# A minibinder against a UspA family protein

## The starting interface

The target is a nucleotide-binding universal stress protein of the UspA family from Solirubrobacter pauli, and the binder has 70 residues. Every structure and binding effect described here is a computational prediction, not a measurement.

Target sequence: MLGPHPARDHRALPFCAQTIIAPVTLAVDSLGAAATAAAFAGALGAELVLAGITPLVPFDIEHLLEDRLPRPLADQHILDRMVAERLEEVTSALAAGVRARTLLLRGSVGATLVKAAAATGADLIVVPLRDESEFPDRYVLHHSDVPVLVVPTRRTAFAG

Starting design: MKLTKKKQKRYDKAFYKSAVKRYLLLQDYQDVADSGDPKALEKLKKISKKIKENDEEFEKEVQKIINSND

The two are predicted to dock like this:
């Protein structure tokens, strides 16, 4: 009489993240990614890092357009303030119990996010699908040392 | 010149909308500049033109606000 076989261990390796990072930008689709990152952080007991990222105003654009721009639109600090306000809104909307901190950074979104992930020890990066594109942020996908979760943009089905 | 309270609210809304578009265009500009694309210069010129168009649209909207009878 043969005894039963040990059951094969078919459990997938559990996904384990202690620090989850997501960008916060003025793009509409960043809110869905931040909300998803917060849900995962809450479920996993991970810290949430919200990285507000402001693009640098290029020197050549600033010089070419300075006499045609209202000063507030050309001011890097105005863009920083707008992103900081978005960070405040997102942080204020987080569910109770989500441990979160914020960063305010300047640069291209993909490269800045990958650097911030390394600096904070993030083990998951959560990014939106940008501008209704079917492709996620290409830089993050090619340069991340950790898993990347891509959040599709939610759309209103109705046009006004 | 100072705007009425009602015109100031319309100006603030138009300004925010234009600033968000400009933010997104600057993000696109930086992504192309960092891409290593051999056609990056042509793409950057197109994005710069869109930034100029956005700024011109904002200026037109401001003139409509100033000239309105609200």
């Amino acid at each position: 009489m043969l005894g039963p076989h040990p059951a094969r261990d078919h459990r997938a390796l559990p996904f384990c993240a202690q620090t989850i990072i997501a960008p916060v930008t003025l793009a509409v689709d960043s809110l869905g990614a931040a909300a998803t990152a917060a849900a995962f952080a809450g479920a996993l007991g991970a810290e949430l890092v919200l990285a507000g990222i402001t693009p640098l105003v290029p020197f050549d654009i600033e010089h070419l357009l300075e006499d045609r721009l209202p000063r507030p639109l050309a001011d890097q600090h105005i863009l920083d303030r707008m992103v900081a306000e978005r960070l405040e809104e997102v942080t204020s909307a987080l569910a109770a119990g989500v441990r979160a901190r914020t960063l305010l950074l300047r640069g291209s979104v993909g490269a800045t996010l990958v650097k911030a992930a390394a600096a904070t020890g993030a083990d998951l990066i959560v990014v939106p699908l940008r501008d209704e594109s079917e492709f996620p942020d290409r830089y993050v996908l090619h340069h991340s040392d950790v898993p990347v979760l891509v959040v599709p943009t939610r759309r209103t089905a109705f046009a006004g | 010149m100072k705007l009425t309270k009602k015109k100031q609210k319309r100006y603030d809304k138009a300004f925010y909308k234009s600033a968000v578009k400009r933010y997104l265009l600057l993000q696109d500009y930086q992504d192309v500049a960092d891409s290593g694309d051999p056609k990056a210069l042509e793409k950057l010129k197109k994005i710069s033109k869109k930034i100029k168009e956005n700024d011109e649209e904002f200026e037109k909207e401001v003139q409509k606000i100033i000239n309105s009878n609200d």

The binder makes most of its contacts through its first helix. One end lies against the target's Leu73, Ile78 and Met82, the middle meets the loops around Leu26 and Pro55, and the other end reaches Ser108, Val109 and Arg130. The second helix adds contacts with the target's Ile61, Pro70 and Leu73.

Each mutant is compared with the working design, the best so far, which is initially the starting design.

## The first helix and the edge of the second

Y23V changes the binder's Tyr23, which packs against the target's Thr25, Leu26, Pro55 and Val83 and hydrogen bonds to the backbone of Ile53. Against the target, this mutant is predicted to perform far worse than the working design. It has no reliable bound pose. Valine is probably too short to fill the space, and it has no hydroxyl to offer the backbone.

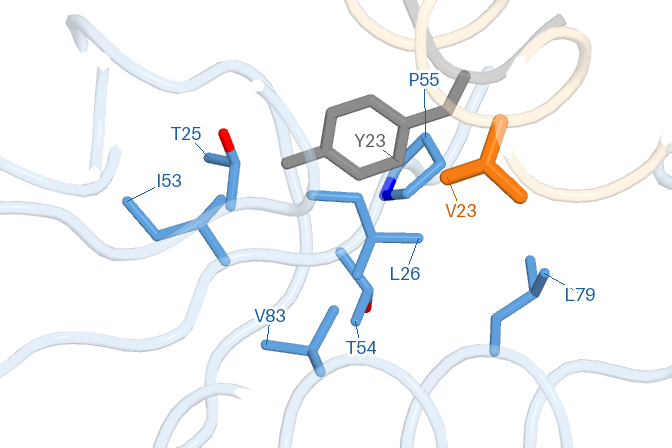
Y23V near the target's Thr25, Leu26, Ile53, Pro55 and Val83, with the old side chain gray, the new one orange and target residues blue. Each close-up shows one of several predicted models, with close polar atoms joined by dashes; some don't hold up in repeat predictions, and the text doesn't count them.

E56Q removes the charge from the binder's Glu56, a second-helix residue with no lasting target contact. Predicted affinity stands about level with that of the working design. Glutamine makes no steady contact either, which likely explains the indifference, and the change is not kept.

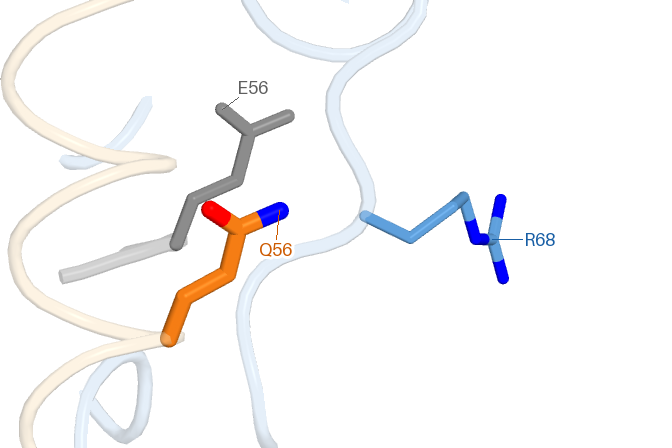
E56Q with the target's Arg68.

V20T and Q27N alter the binder's Val20, which rests on the target's Leu26, and Gln27, which rests on Val109. With both in place, the binder is expected to underperform the working design. Its placement becomes uncertain. Threonine adds polarity at a hydrophobic contact and asparagine shortens the reach toward Val109, so either could be responsible.

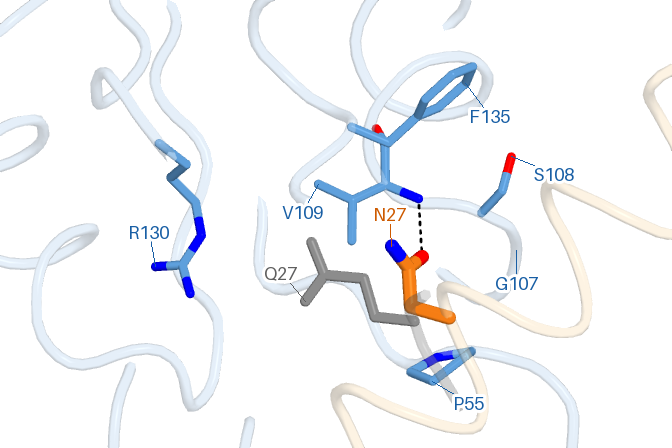
Q27N near the target's Ser108, Val109 and Arg130.

Y23R and Y29M replace the binder's Tyr23, in its site by the target's Leu26 and Pro55, and Tyr29, which packs on Pro58 and Ile61 and hydrogen bonds to Asp60. In predicted binding, the advantage goes to the working design by a wide margin. No dependable pose emerges. A charge in the largely nonpolar Tyr23 site is a plausible cause, though Tyr29's ring and hydroxyl are lost too.

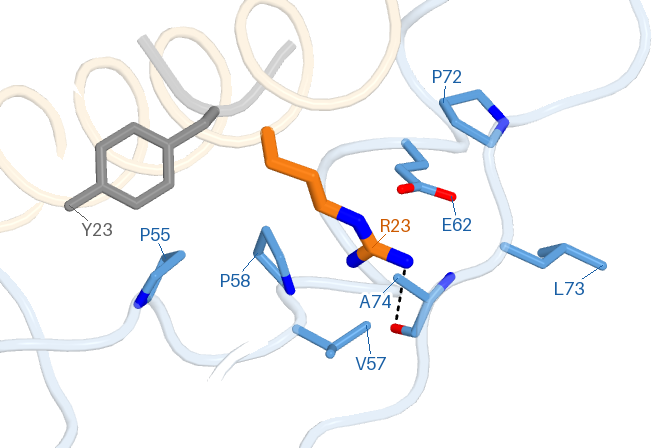
Y23R with the target's Pro55, Val57, Pro58 and Leu73.

V20E and Q30R put charges at the binder's Val20, against the target's Leu26, and at Gln30, which packs on Pro55 and Ser108 and hydrogen bonds to the Leu56 backbone. Honestly, this mutant looks like a large step backward in the predictions. The model cannot place it with confidence. Glutamate may suit a leucine neighbor poorly, and arginine may be too long for the backbone bond.

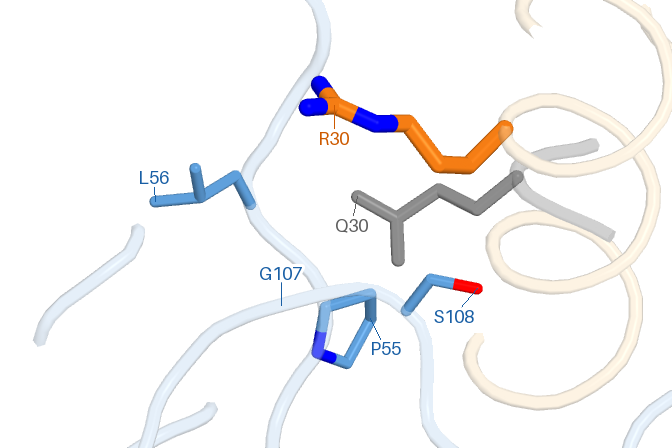
Q30R near the target's Pro55, Leu56, Gly107 and Ser108.

Y16M and A19V change the binder's Tyr16 and Ala19, both of which lie on the target's Met82. The pair is predicted to perform worse against the target than the working design. The bound arrangement is unclear. Branched valine may crowd a spot that fits alanine, but its effect cannot be separated from that of losing the ring.

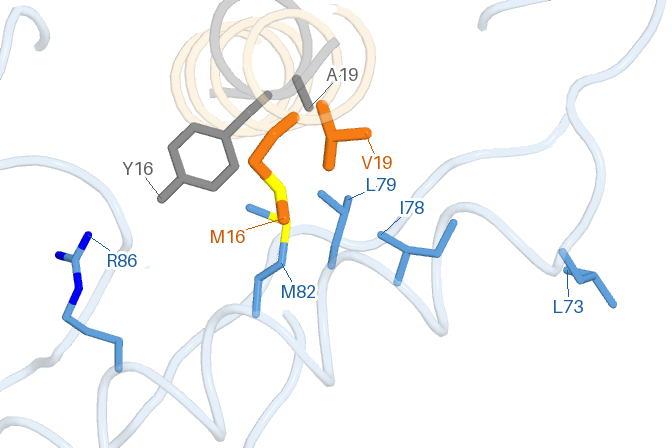
A19V and Y16M near the target's Ile78, Leu79 and Met82.

Y23E puts an acid in place of the binder's Tyr23, the ring that packs on the target's Leu26, Pro55 and Val83. Computed affinity falls far below that of the working design. There is no trustworthy pose. Burying a carboxylate here would likely cost its hydration while giving back little of the ring's packing.

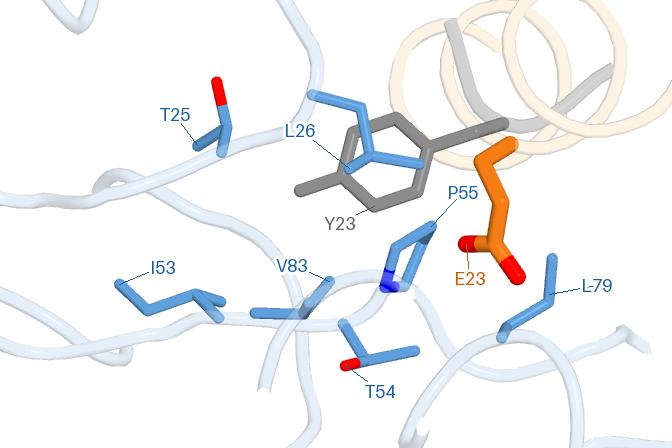
Y23E laid onto the earlier design's pose, among the target's Thr25, Leu26, Ile53, Pro55 and Val83.

F15V and Y29W shrink the binder's Phe15, which touches the target's Pro72, Leu73 and Ile78, and enlarge Tyr29, which meets Pro58, Asp60 and Ile61. With these in place, the modelled binder appears to fall short of the working design. Its position on the target is unresolved. Valine may be too short to reach Ile78, or tryptophan may fit poorly where tyrosine bonded to Asp60.

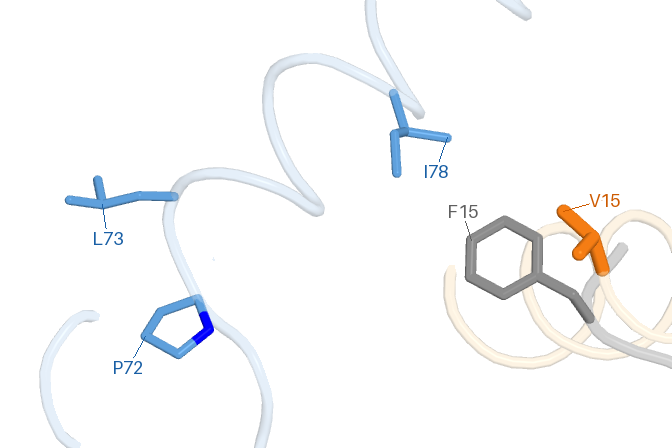
F15V near the target's Pro72, Leu73 and Ile78.

## Contacts around the target's Asp75 and Ser108

D55Y changes the binder's Asp55, on the second helix, which only grazes the target's Leu65 and Leu73. The predicted binding advantage goes to the mutant, and it becomes the working design. Tyr55 packs on the target's Leu65 and Leu69 and hydrogen bonds to Asp75. The binder's Arg22 gains a salt bridge to Asp75 as well, while its Phe15 loses touch with Leu73. The gain plausibly comes from covering the leucines, from removing a negative charge near Asp75, or from both.

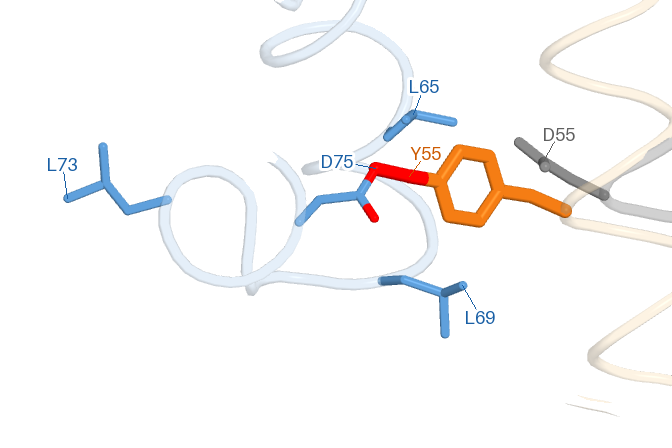
D55Y with the target's Leu65, Leu69, Leu73 and Asp75.

Q30R and S48N change the binder's Gln30, now packed on the target's Leu56, Gly107 and Ser108 and bonded to the Leu56 backbone, and Ser48, which brushes Ile61. In the model, this mutant looks like a step backward. Arg30 keeps only the Ser108 contact, and Asn48 rests on the target's Leu64. The binder picks up contacts with the target's Leu73, Ser133 and Phe135, but its Arg22 and Tyr55 lose their bonds to Asp75. The lost bonds may outweigh the gains, although neither change is tested alone.

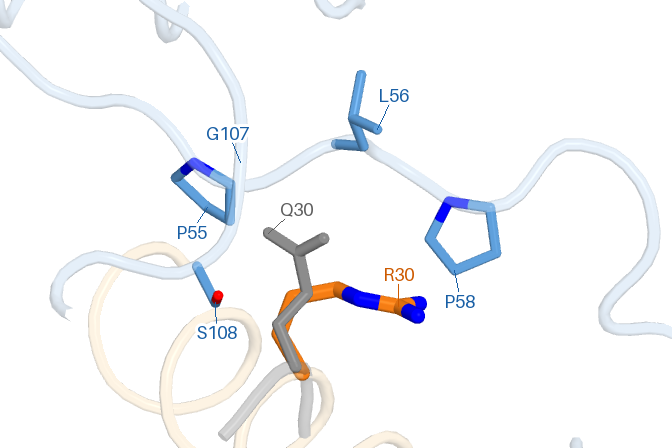
Q30R with the target's Pro55, Leu56, Gly107 and Ser108.

L24F and Q30N enlarge the binder's Leu24, which touches the target's Ala27, and shorten Gln30, the partner of the Leu56 backbone. This mutant is predicted to perform better than the working design, and both changes are carried forward. Phe24 covers the target's Leu26 as well as Ala27, while Asn30 retains the backbone bond and adds packing on Pro55. Elsewhere, the binder's Val20 meets Met82, its Tyr23 reaches Leu79, and its Asp31 bonds to the Val109 backbone. The helix seems to sit more snugly, with the credit belonging to the pair.

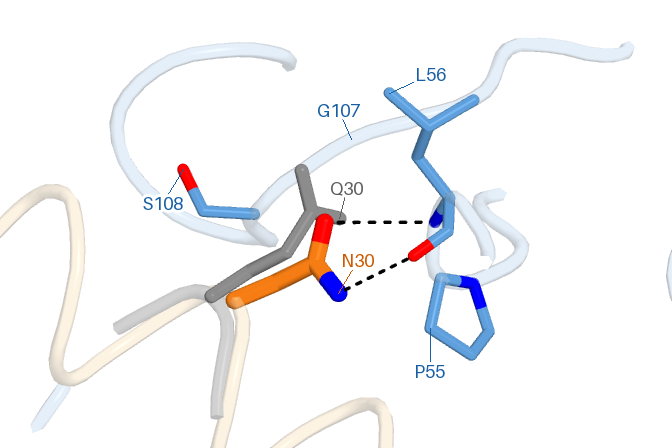
Q30N with the target's Pro55, Leu56, Gly107 and Ser108.

## The patch from the target's Pro70 to Met82

F15Y and Y55S change the binder's Phe15, here on the target's Leu73 and Ile78, and Tyr55, which packs on Leu65 and bonds to Asp75. Expected affinity is about level with that of the working design, so neither is kept. Tyr15 stays on Ile78 and hydrogen bonds to the Leu73 backbone, while Ser55 only skims the target's Leu65 and Arg68. The new bond may offset the lost ring, or much of the benefit at position 55 may come simply from removing aspartate.

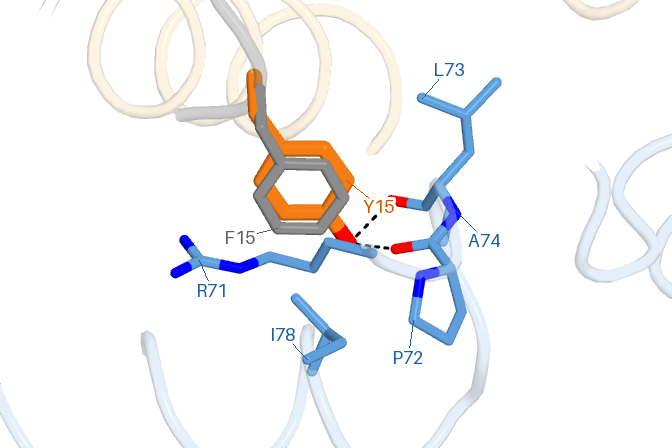
F15Y near the target's Pro72, Leu73 and Ile78.

F15L and V20H replace the binder's Phe15, on the target's Leu73 and Ile78, and Val20, on Met82. With both in place, the binder is predicted to outbind the working design, and the mutant takes over that role. Leu15 keeps Ile78 and His20 keeps Met82. The binder's Tyr55 now packs on Leu73, while its Ala19 leaves Met82. The smaller leucine may make room for Tyr55, but the contacts do not clearly explain the gain.

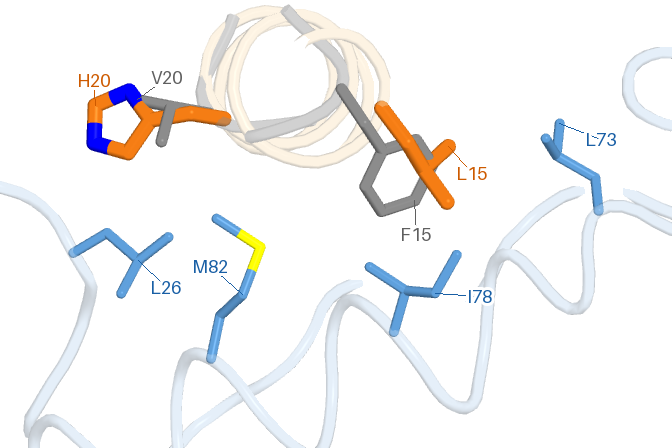
F15L and V20H with the target's Leu26, Leu73, Ile78 and Met82.

Y11H changes the binder's Tyr11, which in the working design lies on the target's Pro70 and Arg71. Predicted binding comes out roughly a tie, and tyrosine stays. His11 holds no steady contact, and the binder's Ile51 also slips off the target's Ile61. These peripheral contacts apparently contribute little.

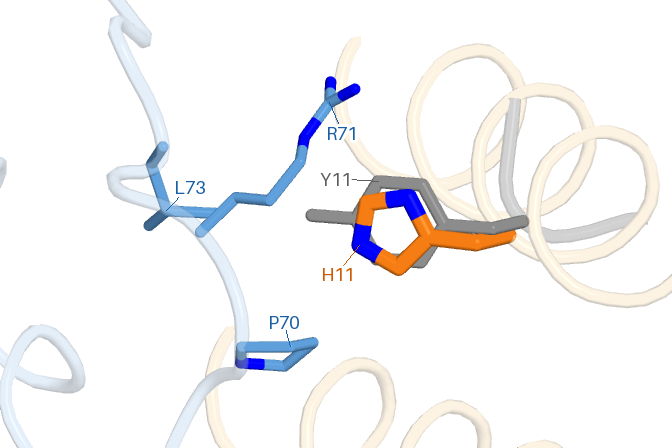
Y11H near the target's Pro70, Arg71 and Leu73.

## The surface around the target's Pro55

Y16I and L26M change the binder's Tyr16, on the target's Met82, and the binder's Leu26, on Pro55 and Val57. Honestly, the computed result looks like a wash, and the working design stands. Ile16 hardly reaches Met82, while Met26 keeps leucine's partners and adds the target's Pro58. A small loss and a small gain may cancel, or both positions may be tolerant.

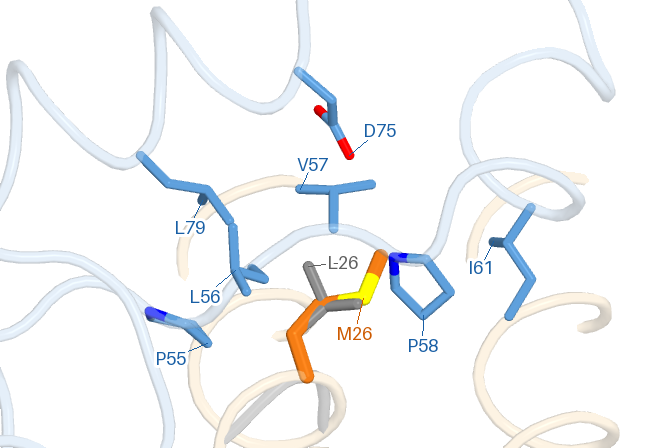
L26M with the target's Pro55, Val57 and Pro58.

Y23K replaces the binder's Tyr23, which now packs on the target's Thr25, Leu26, Pro55, Leu79 and Val83 and bonds to the backbones of Leu26 and Ile53. Against the target, the mutant is predicted to perform far worse than the working design. Lys23 touches only Leu26. The binder's Tyr16 and Ala19 reach Ile78 and its Tyr11 bonds to the Arg71 backbone, but these gains apparently cannot make up for a charged, poorly filled site.

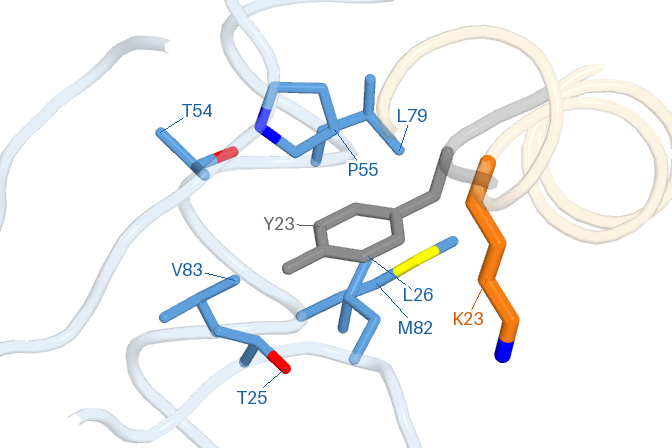
Y23K among the target's Thr25, Leu26, Pro55, Leu79 and Val83.

Y23W puts a larger aromatic in place of the binder's Tyr23, with its packing and its bonds to the target's Leu26 and Ile53 backbones. Modelled affinity stands below that of the working design, though the drop is smaller than for lysine. Trp23 preserves the packing and adds the target's Thr54, but makes neither backbone bond. This suggests that a ring supplies only part of what the site needs, and that tyrosine's shape and hydrogen bonding supply the rest.

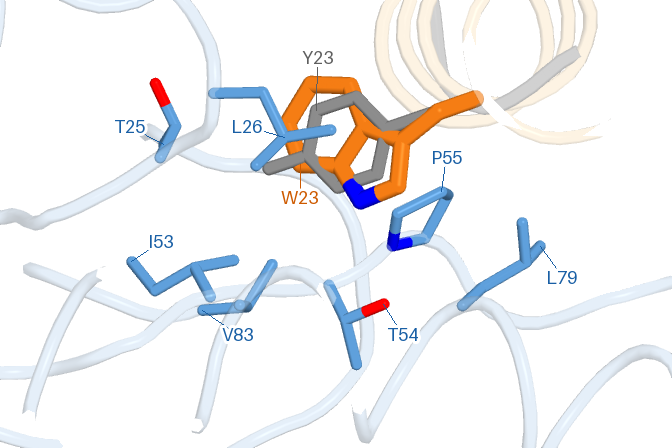
Y23W among the target's Thr25, Leu26, Ile53, Thr54, Pro55, Leu79 and Val83.

## The whole interface

The best design overall carries D55Y, L24F, Q30N, F15L and V20H. It is predicted to bind far better than the starting design, and its interface is modelled with confidence.

Final design: MKLTKKKQKRYDKALYKSAHKRYFLLQDYNDVADSGDPKALEKLKKISKKIKENYEEFEKEVQKIINSND

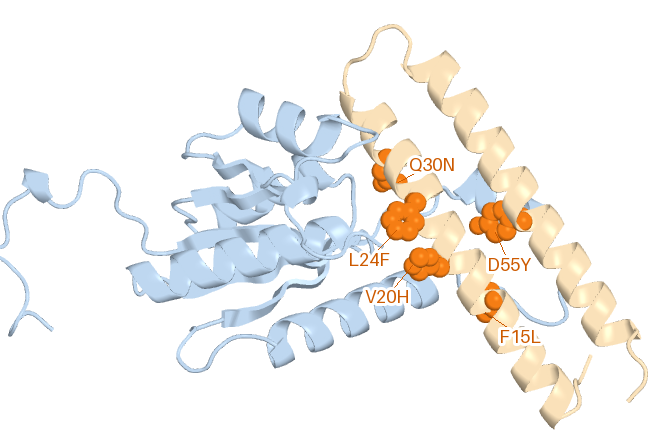
The final complex, with the target pale blue, the binder pale orange and side chains that differ from the start as orange spheres.

## What the target wants from a binder

Above all, the predictions favor tyrosine at binder position 23, packed among the target's Leu26, Pro55, Leu79 and Val83 and bonded to its backbone. Small or charged replacements fare far worse, and even tryptophan falls short.

At binder position 30, they favor a compact amide that bonds to the target's Leu56 backbone. Next to it, the binder's Asp31 and Asp34 engage the target's Arg130 and Ser108, although neither is varied here. At binder position 55, tyrosine is favored over aspartate, covering nearby leucines and joining the binder's Arg22 at the target's Asp75. A mutant pairing Ser55 with Tyr15 does about as well.

The predictions also favor Phe24 over the target's Leu26 and Ala27, Leu15 on Ile78 and His20 on Met82, though each is supported only as part of a pair. Binder positions 11 and 56 tolerate the changes tried. Beyond replacing Tyr23, the changes to be wary of are arginine at position 30 and threonine or glutamate at position 20, which appear only in double mutants predicted to bind worse.